# Nanobody substitutions against the phosphocarrier protein HPr

The target was the phosphocarrier protein HPr from Clostridiaceae.

Target sequence: MIRKEFVIRNELGLHSRAAALFVKTTNKFMSDIFIERQDEKVNAKSIMGIMALGISKNSKITIVIDGPDEMEAIKALEKVINEDLLNL

Starting nanobody, numbered sequentially: EVQLVESGGGLVQAGDSLRLSCTASGRTSSIKIMAWFRQAPGKEREFVSVIVRVNGYTDYADSVRGRFSISADSAKNTVYLQMNSLKPEDTAVYYCAVNILLKGLGNNPADYFDHWGQGTQVTVSS

Co-folded model of the target and the binder:
């Protein structure tokens, strides 16, 4: 199990096409992936769940990954959050 | 327990506008997202629009983007759908839906919503 904190820096946060790219990435992996914020925990593979958290630019989130490919998943999500979302 | 009541449907001509309302009652403080779906005869229920309660973020199906507008009045626990430039293809029963639990596991948007209204008919004639 991996837990890592991220700050969302892109203008859209995790809404619109940014949420779509994020969910496309999380769905590539067999591991369970969750986003935690404050007292809420959502399935990071569900676009409606992510949108319900209201994640905007400069939000802090924790990503929880648990499964056989968790190391590959965290590397892919680091790239998405820190690179790909900024180029949308 | 949450109860949803839609209103505002009717028969209109292509190019007309309608405004739908959905009022939530009961344990409404737990509502996280509010949405509109529609179902045309012989088709599956499809996503129309969503509003996120915590920050007011909205999204739309591509088929209605630019023509429909979702809004909310949190004091009245009411969500609205302003439908402009209506087309015959918009003919459907329109449903209001809410999600209270954030434990959605499916990727189908409709499966994420756990409370639904009874629907209001919108008919657009050419």
């Amino acid at each position: 199990m991996i837990r890592k904190e991220f700050v969302i820096r892109n203008e859209l946060g995790l809404h619109s096409r940014a949420a779509a790219l994020f969910v496309k990435t999380t769905n590539k992996f067999m591991s369970d992936i969750f986003i935690e914020r404050q007292d809420e925990k959502v399935n990071a593979k569900s676009i409606m769940g992510i949108m319900a958290l209201g994640i905007s630019k400069n939000s802090k989130i924790t990503i929880v990954i648990d499964g056989p490919d968790e190391m590959e998943a965290i590397k892919a999500l680091e790239k998405v959050i820190n690179e790909d979302l900024l180029n949308l | 327990e949450v109860q949803l009541v839609e209103s505002g449907g009717g028969l209109v001509q292509a190019g007309d506008s309608l405004r739908l309302s959905c009022t939530a009652s009961g344990r409404t403080s737990s509502i996280k997202i509010m949405a509109w779906f529609r179902q045309a005869p012989g088709k599956e229920r499809e996503f129309v629009s969503v509003i996120v309660r915590v920050n007011g973020y909205t999204d739309y199906a591509d088929s209605v983007r630019g023509r429909f507008s979702i809004s909310a009045d949190s004091a009245k626990n009411t969500v609205y759908l302003q439908m402009n430039s209506l087309k015959p293809e918009d003919t459907a029963v329109y449903y209001c839906a809410v999600n209270i639990l954030l434990k959605g596991l499916g990727n189908n948007p409709a499966d994420y919503f756990d409370h639904w209204g009874q629907g209001t008919q919108v008919t657009v004639s050419s």

All structures and binding outcomes here were computed, not measured.

## Tyr57 to Phe, Pro109 to Phe

Nanobody Tyr57, in CDR2, rested against HPr His15, and Pro109, in CDR3, against HPr Met48. The variant was predicted to be a poorer binder than the starting design. No reliable pose emerged, so neither the missing hydroxyl nor the bulkier replacement for proline could be singled out.

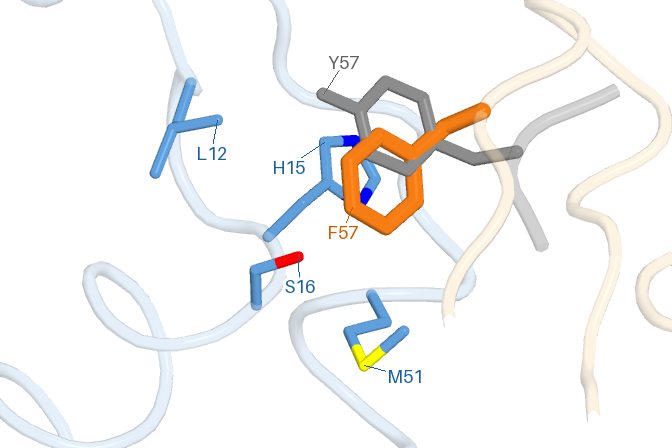
Tyr57 to Phe near HPr His15 and Met51, with the old side chain gray, the new one orange and target residues blue. The close-ups each come from a single predicted structure, whose polar contacts are dashed; a bond that most other predictions lack is treated as absent in the text.

## Val52 to Gly, Tyr112 to Trp

Val52 in CDR2 contacted HPr Met51 and Ala52, while Tyr112 in CDR3 covered HPr Met48 and Gly49. With both substitutions, the modelled complex was weaker. Its geometry was uncertain, although glycine may have removed useful packing against the target helix.

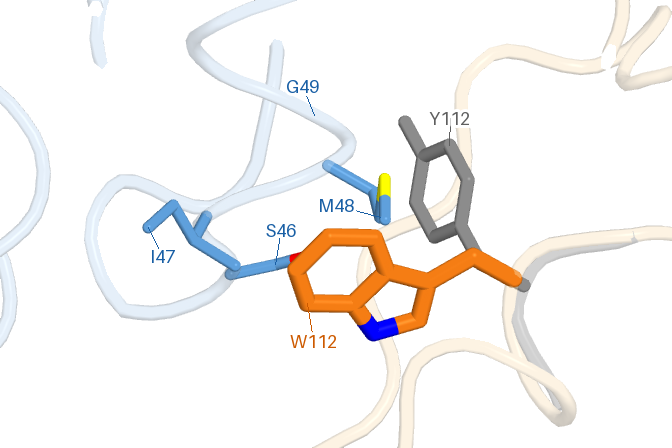
Tyr112 to Trp beside HPr Ser46, Met48 and Gly49.

## Val52 to Lys, Asp59 to Glu, Gly104 to Asn

Val52 sat on that helix, while Asp59 (CDR2) grazed HPr Met51 and Gly104 (CDR3) grazed HPr Asn43. Predicted binding fell below that of the starting design. The nanobody could not be placed confidently, but lysine's charge plausibly suited the nonpolar patch poorly.

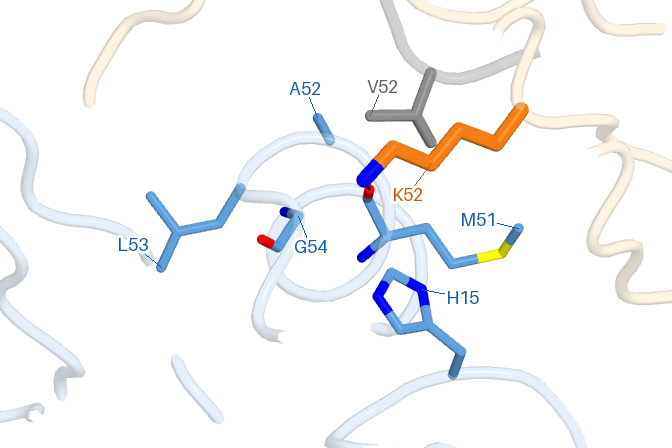
Val52 to Lys near HPr Met51, Ala52 and Leu53.

## Lys103 to Gln, Leu105 to Thr

In CDR3, Lys103 had no consistent partner, and Leu105 leaned on HPr Asn43. This variant behaved as an improved binder in the predictions and became the working design.

Gln103 hydrogen-bonded to the backbone of HPr Asp39, Thr105 settled against HPr Phe34 and Lys41, and nanobody Tyr57 picked up HPr Met51. Together, the two shorter, uncharged polar side chains may have seated CDR3 better along the target's strand.

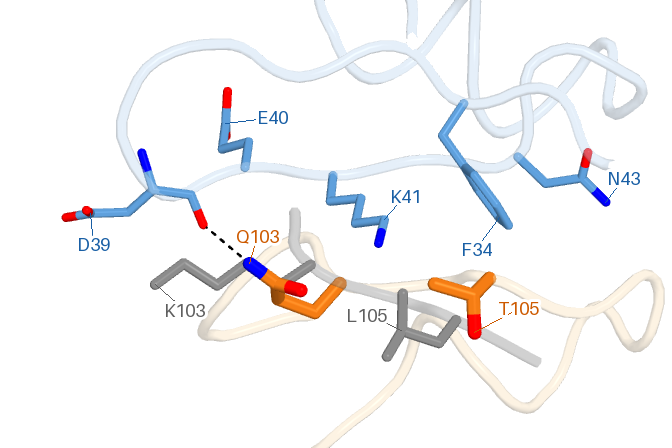
Leu105 to Thr and Lys103 to Gln with HPr Phe34, Asp39, Lys41 and Asn43.

## Val52 to Gly, Leu102 to Val, Gly104 to Val

Val52 touched HPr Met51 and Ala52, and Leu102 (CDR3) touched HPr Glu40, Val42, Ala52 and Leu53. Backbone hydrogen bonds linked Leu102 to HPr Lys41, and Gly104 to HPr Lys41 and Asn43. Once these substitutions were introduced, the predicted complex was weaker.

Gly52 kept only a glancing contact, Val102 lost HPr Glu40, and the backbone bonds disappeared, although nanobody Ile33 gained HPr Met51. The valines, which branch close to the backbone, may have disturbed the strand pairing.

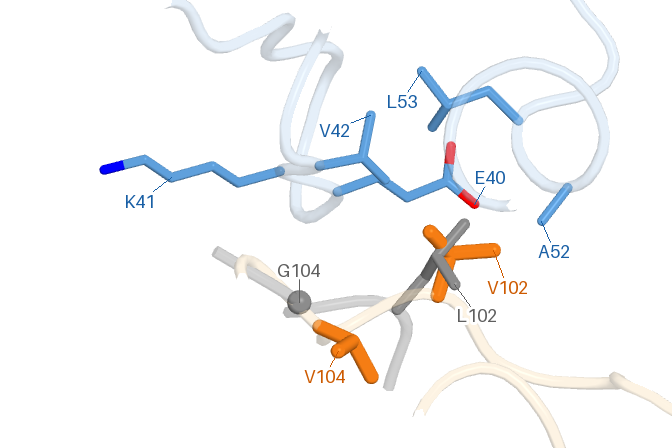
Leu102 to Val and Gly104 to Val against HPr Glu40, Lys41 and Val42.

## Tyr57 to Phe, Gln103 to Ser

Tyr57 lay against HPr Met51, and Gln103 bonded to the backbone of HPr Asp39. Computed binding was weaker than that of the working design. Serine may have been too short for that bond, but there was no dependable pose to check.

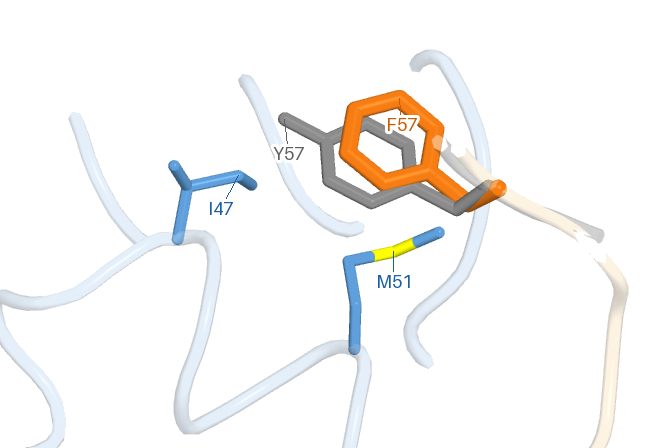
Tyr57 to Phe near HPr Ile47 and Met51.

## Val54 to Arg, Gly104 to Leu, Tyr112 to Trp

Val54 in CDR2 only brushed HPr Gly54, and Gly104 paired with the target strand. Tyr112 contacted HPr Val42, Met48 and Gly49 and bonded to the backbone of HPr Asn43. The variant was modelled as a greatly improved binder and became the working design.

Arg54 formed a salt bridge with HPr Glu40 and hydrogen bonds to the backbone of HPr Ala52 and Leu53, despite the nearby positive charge of HPr Arg37. Leu104 kept the strand pairing and added packing against HPr Val42, while Trp112 lay over HPr Ser46 and Met48.

Elsewhere, nanobody Asp59 gained HPr Met48, nanobody Lys32 lost its salt bridge to HPr Glu40, and nanobody Ile33 and Val52 lost some helix contact. The new bonds and nonpolar burial probably outweighed those losses, though no single substitution could be credited.

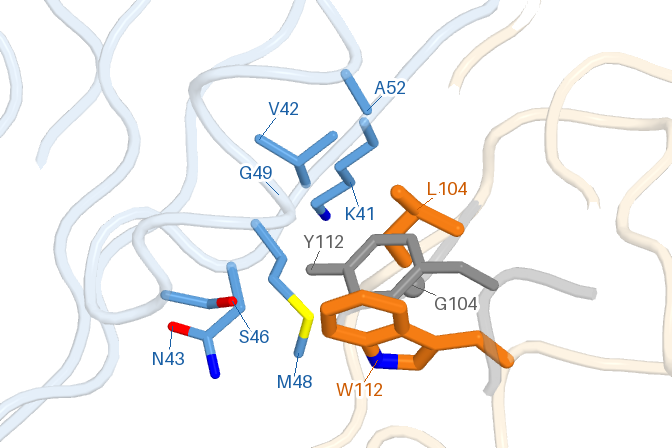
Tyr112 to Trp and Gly104 to Leu with HPr Val42, Ser46 and Met48.

## Tyr57 to Trp, Asn107 to Tyr

Tyr57 touched HPr Met48 and Met51, and Asn107 in CDR3 hydrogen-bonded to HPr Asn43. With the larger side chains, predicted binding was essentially no different, and the working design was retained.

Trp57 additionally reached HPr Ile47, while Tyr107 bonded to HPr Asp32 instead. With small packing shifts elsewhere, this looked like an even trade.

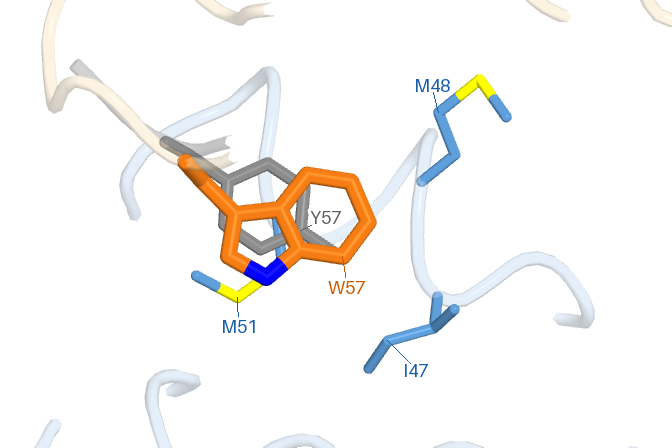
Tyr57 to Trp beside HPr Ile47, Met48 and Met51.

## Arg54 to Ile, Gln103 to Lys

Arg54 engaged HPr Glu40 and the backbone at the helix end, while Gln103 bonded to HPr Asp39. This design was expected to bind far more weakly than the working design.

Lys103 kept the backbone bond, but Ile54 merely skimmed HPr Ala52. Losing arginine's salt bridge and hydrogen bonds was therefore the likelier cause.

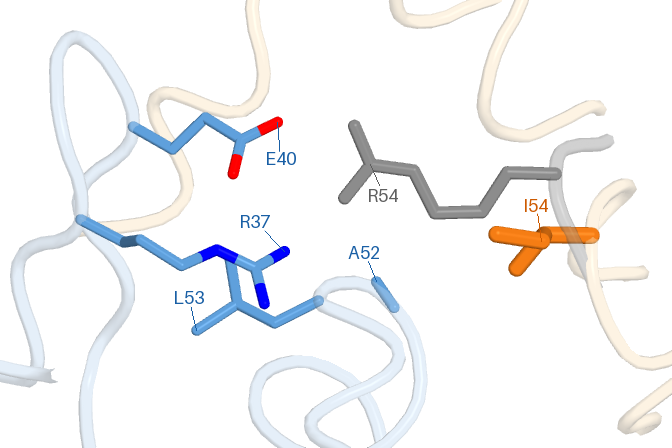
Arg54 to Ile near HPr Arg37, Glu40, Ala52 and Leu53.

## Leu104 to Ala, Thr105 to Ile, Gly106 to Arg

Along CDR3, Leu104 covered HPr Val42, Thr105 met HPr Phe34 and Lys41, and Gly106 grazed HPr Asn43. The variant was predicted to be a severely compromised binder. No trustworthy pose resulted, leaving both lost leucine packing and crowding by the larger residues possible.

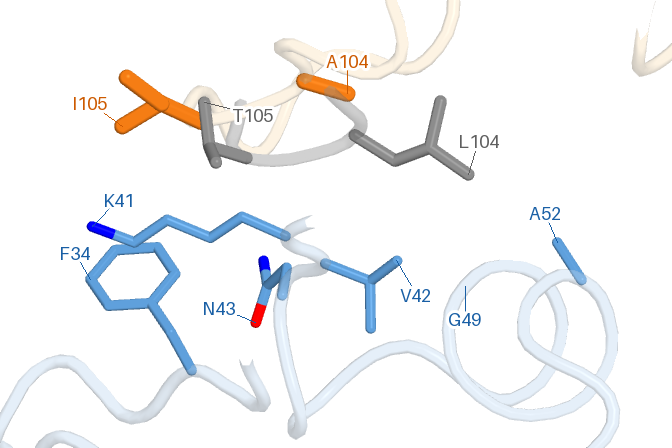
Leu104 to Ala and Thr105 to Ile with HPr Phe34, Lys41 and Val42.

## Leu104 to Gly, Asn107 to Asp

Leu104 supplied strand pairing and packing, and Asn107 bonded to HPr Asn43. When both were replaced, the computed complex was much weaker, with no settled pose. Glycine had supported the pairing earlier, so the missing leucine side chain or the new negative charge seemed the more likely cause.

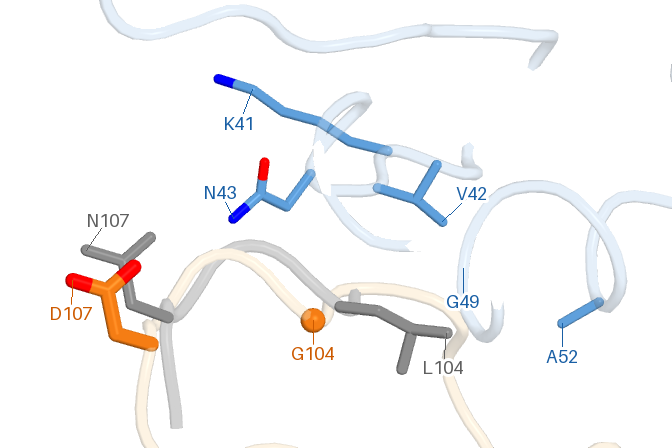
Leu104 to Gly and Asn107 to Asp near HPr Lys41, Val42 and Asn43.

## Leu101 to Thr, Leu102 to Phe

Leu101 in CDR3 scarcely reached HPr Asp39. Leu102 contacted HPr Glu40 and Ala52 and paired with the backbone of HPr Lys41. Predicted binding was far stronger than that of the working design, and both substitutions were carried forward.

Thr101 stayed peripheral, whereas Phe102 kept leucine's contacts and added HPr Val42 and Leu53. Its broad ring probably filled the space between strand and helix more completely, although it was never tested alone. Nanobody Asn55 moved its hydrogen bond from the backbone of HPr Met51 to that of HPr Ala52, and nanobody Asp59 lost HPr Met48.

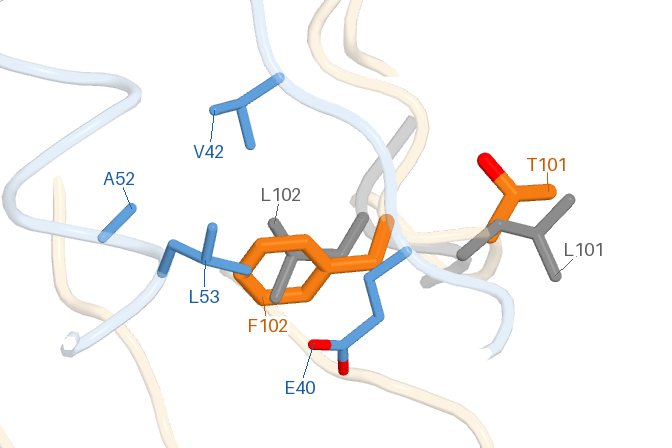
Leu102 to Phe and Leu101 to Thr with HPr Glu40, Val42, Ala52 and Leu53.

## Asn55 to Ser, Phe102 to Leu

Asn55 in CDR2 bonded to HPr Ala52, and Phe102 spanned the target's strand and helix. In the model, this variant behaved as a much poorer binder.

Ser55 lost the hydrogen bond, and Leu102 lost HPr Val42 and Leu53. Both smaller side chains apparently lacked the necessary reach.

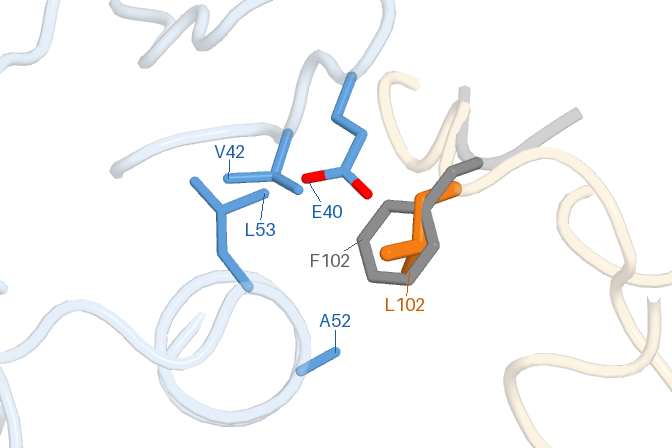
Phe102 to Leu among HPr Glu40, Val42, Ala52 and Leu53.

## Tyr57 to Phe, Phe102 to Leu, Thr105 to Ser

Tyr57 rested on HPr Met51 and Ala52, Phe102 between strand and helix, and Thr105 on HPr Phe34 and Lys41. These substitutions left the predicted complex far weaker.

Ser105 kept its partners, while Phe57 shifted toward HPr Met48 and nanobody Asn55 bonded to HPr Met51 again. Leu102 once more lost HPr Val42 and Leu53, strengthening the inference that the ring mattered.

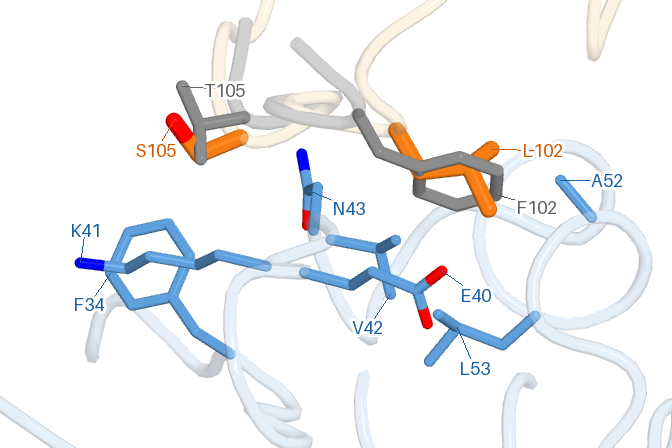
Phe102 to Leu and Thr105 to Ser with HPr Phe34, Lys41, Val42 and Leu53.

## Phe102 to Gly, Thr105 to Gly

Phe102 touched HPr Glu40, Val42, Ala52 and Leu53, and Thr105 touched HPr Phe34 and Lys41. Modelled binding fell far below that of the working design. The pose was unresolved, but the glycines presumably removed packing and loosened the loop.

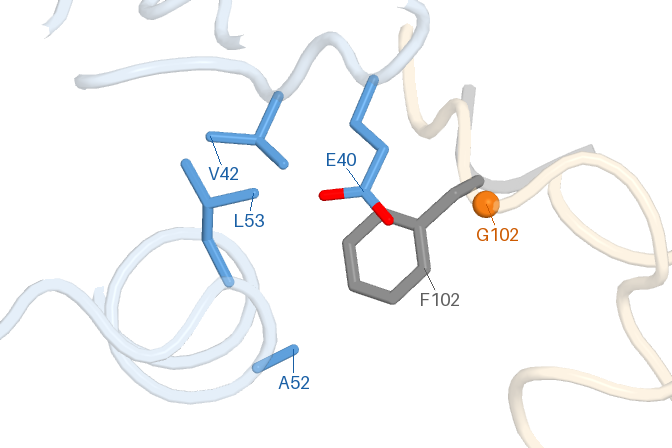
Phe102 to Gly near HPr Glu40, Val42, Ala52 and Leu53.

## Gln103 to Lys, Leu104 to Gly

Gln103 bonded to HPr Asp39, and Leu104 covered HPr Val42. The variant was predicted to be a greatly weakened binder and could not be placed reliably. Lysine had preserved the bond at 103 in an earlier design, so suspicion fell mainly on losing leucine.

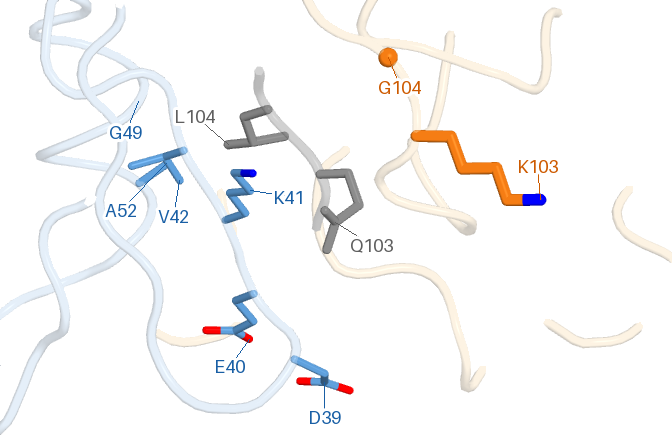
Leu104 to Gly and Gln103 to Lys with HPr Asp39, Lys41 and Val42.

## What HPr wants from a binder

The best design carried Val54 to Arg, Leu101 to Thr, Leu102 to Phe, Lys103 to Gln, Gly104 to Leu, Leu105 to Thr and Tyr112 to Trp. It was predicted to bind far better than the start, with a confidently modelled interface.

Final sequence: EVQLVESGGGLVQAGDSLRLSCTASGRTSSIKIMAWFRQAPGKEREFVSVIVRRNGYTDYADSVRGRFSISADSAKNTVYLQMNSLKPEDTAVYYCAVNITFQLTGNNPADWFDHWGQGTQVTVSS

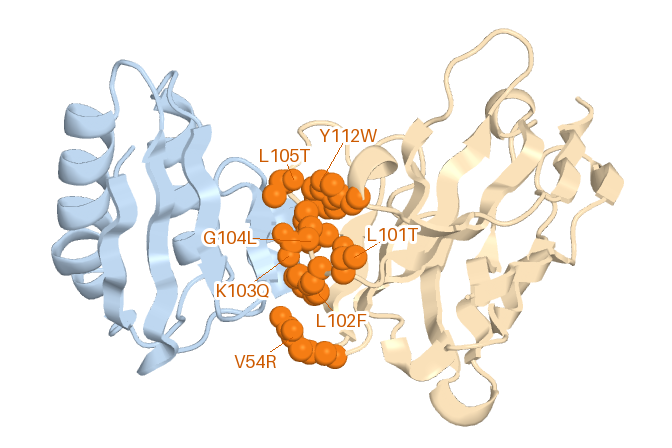
The whole final complex, with HPr pale blue, the nanobody pale orange and substituted side chains as orange spheres.

Because substitutions came in groups, individual preferences remained inferences. The predictions favored a CDR3 whose backbone paired with HPr Lys41 and Asn43, with large nonpolar side chains around HPr Val42: phenylalanine at nanobody position 102 and leucine at 104. Neutral polar residues suited nanobody positions 103, 105 and 107.

In CDR2, they favored Arg54 reaching HPr Glu40, with both Arg54 and Asn55 bonding to the target helix's backbone. Nanobody Phe47, Val50, Pro109 and Trp112 provided nonpolar cover for HPr Met48. Designs fared worse in the predictions when they shrank Phe102 or Leu104, put valine at both positions, removed Arg54, replaced Val52 with glycine or lysine, or changed Tyr57 to Phe.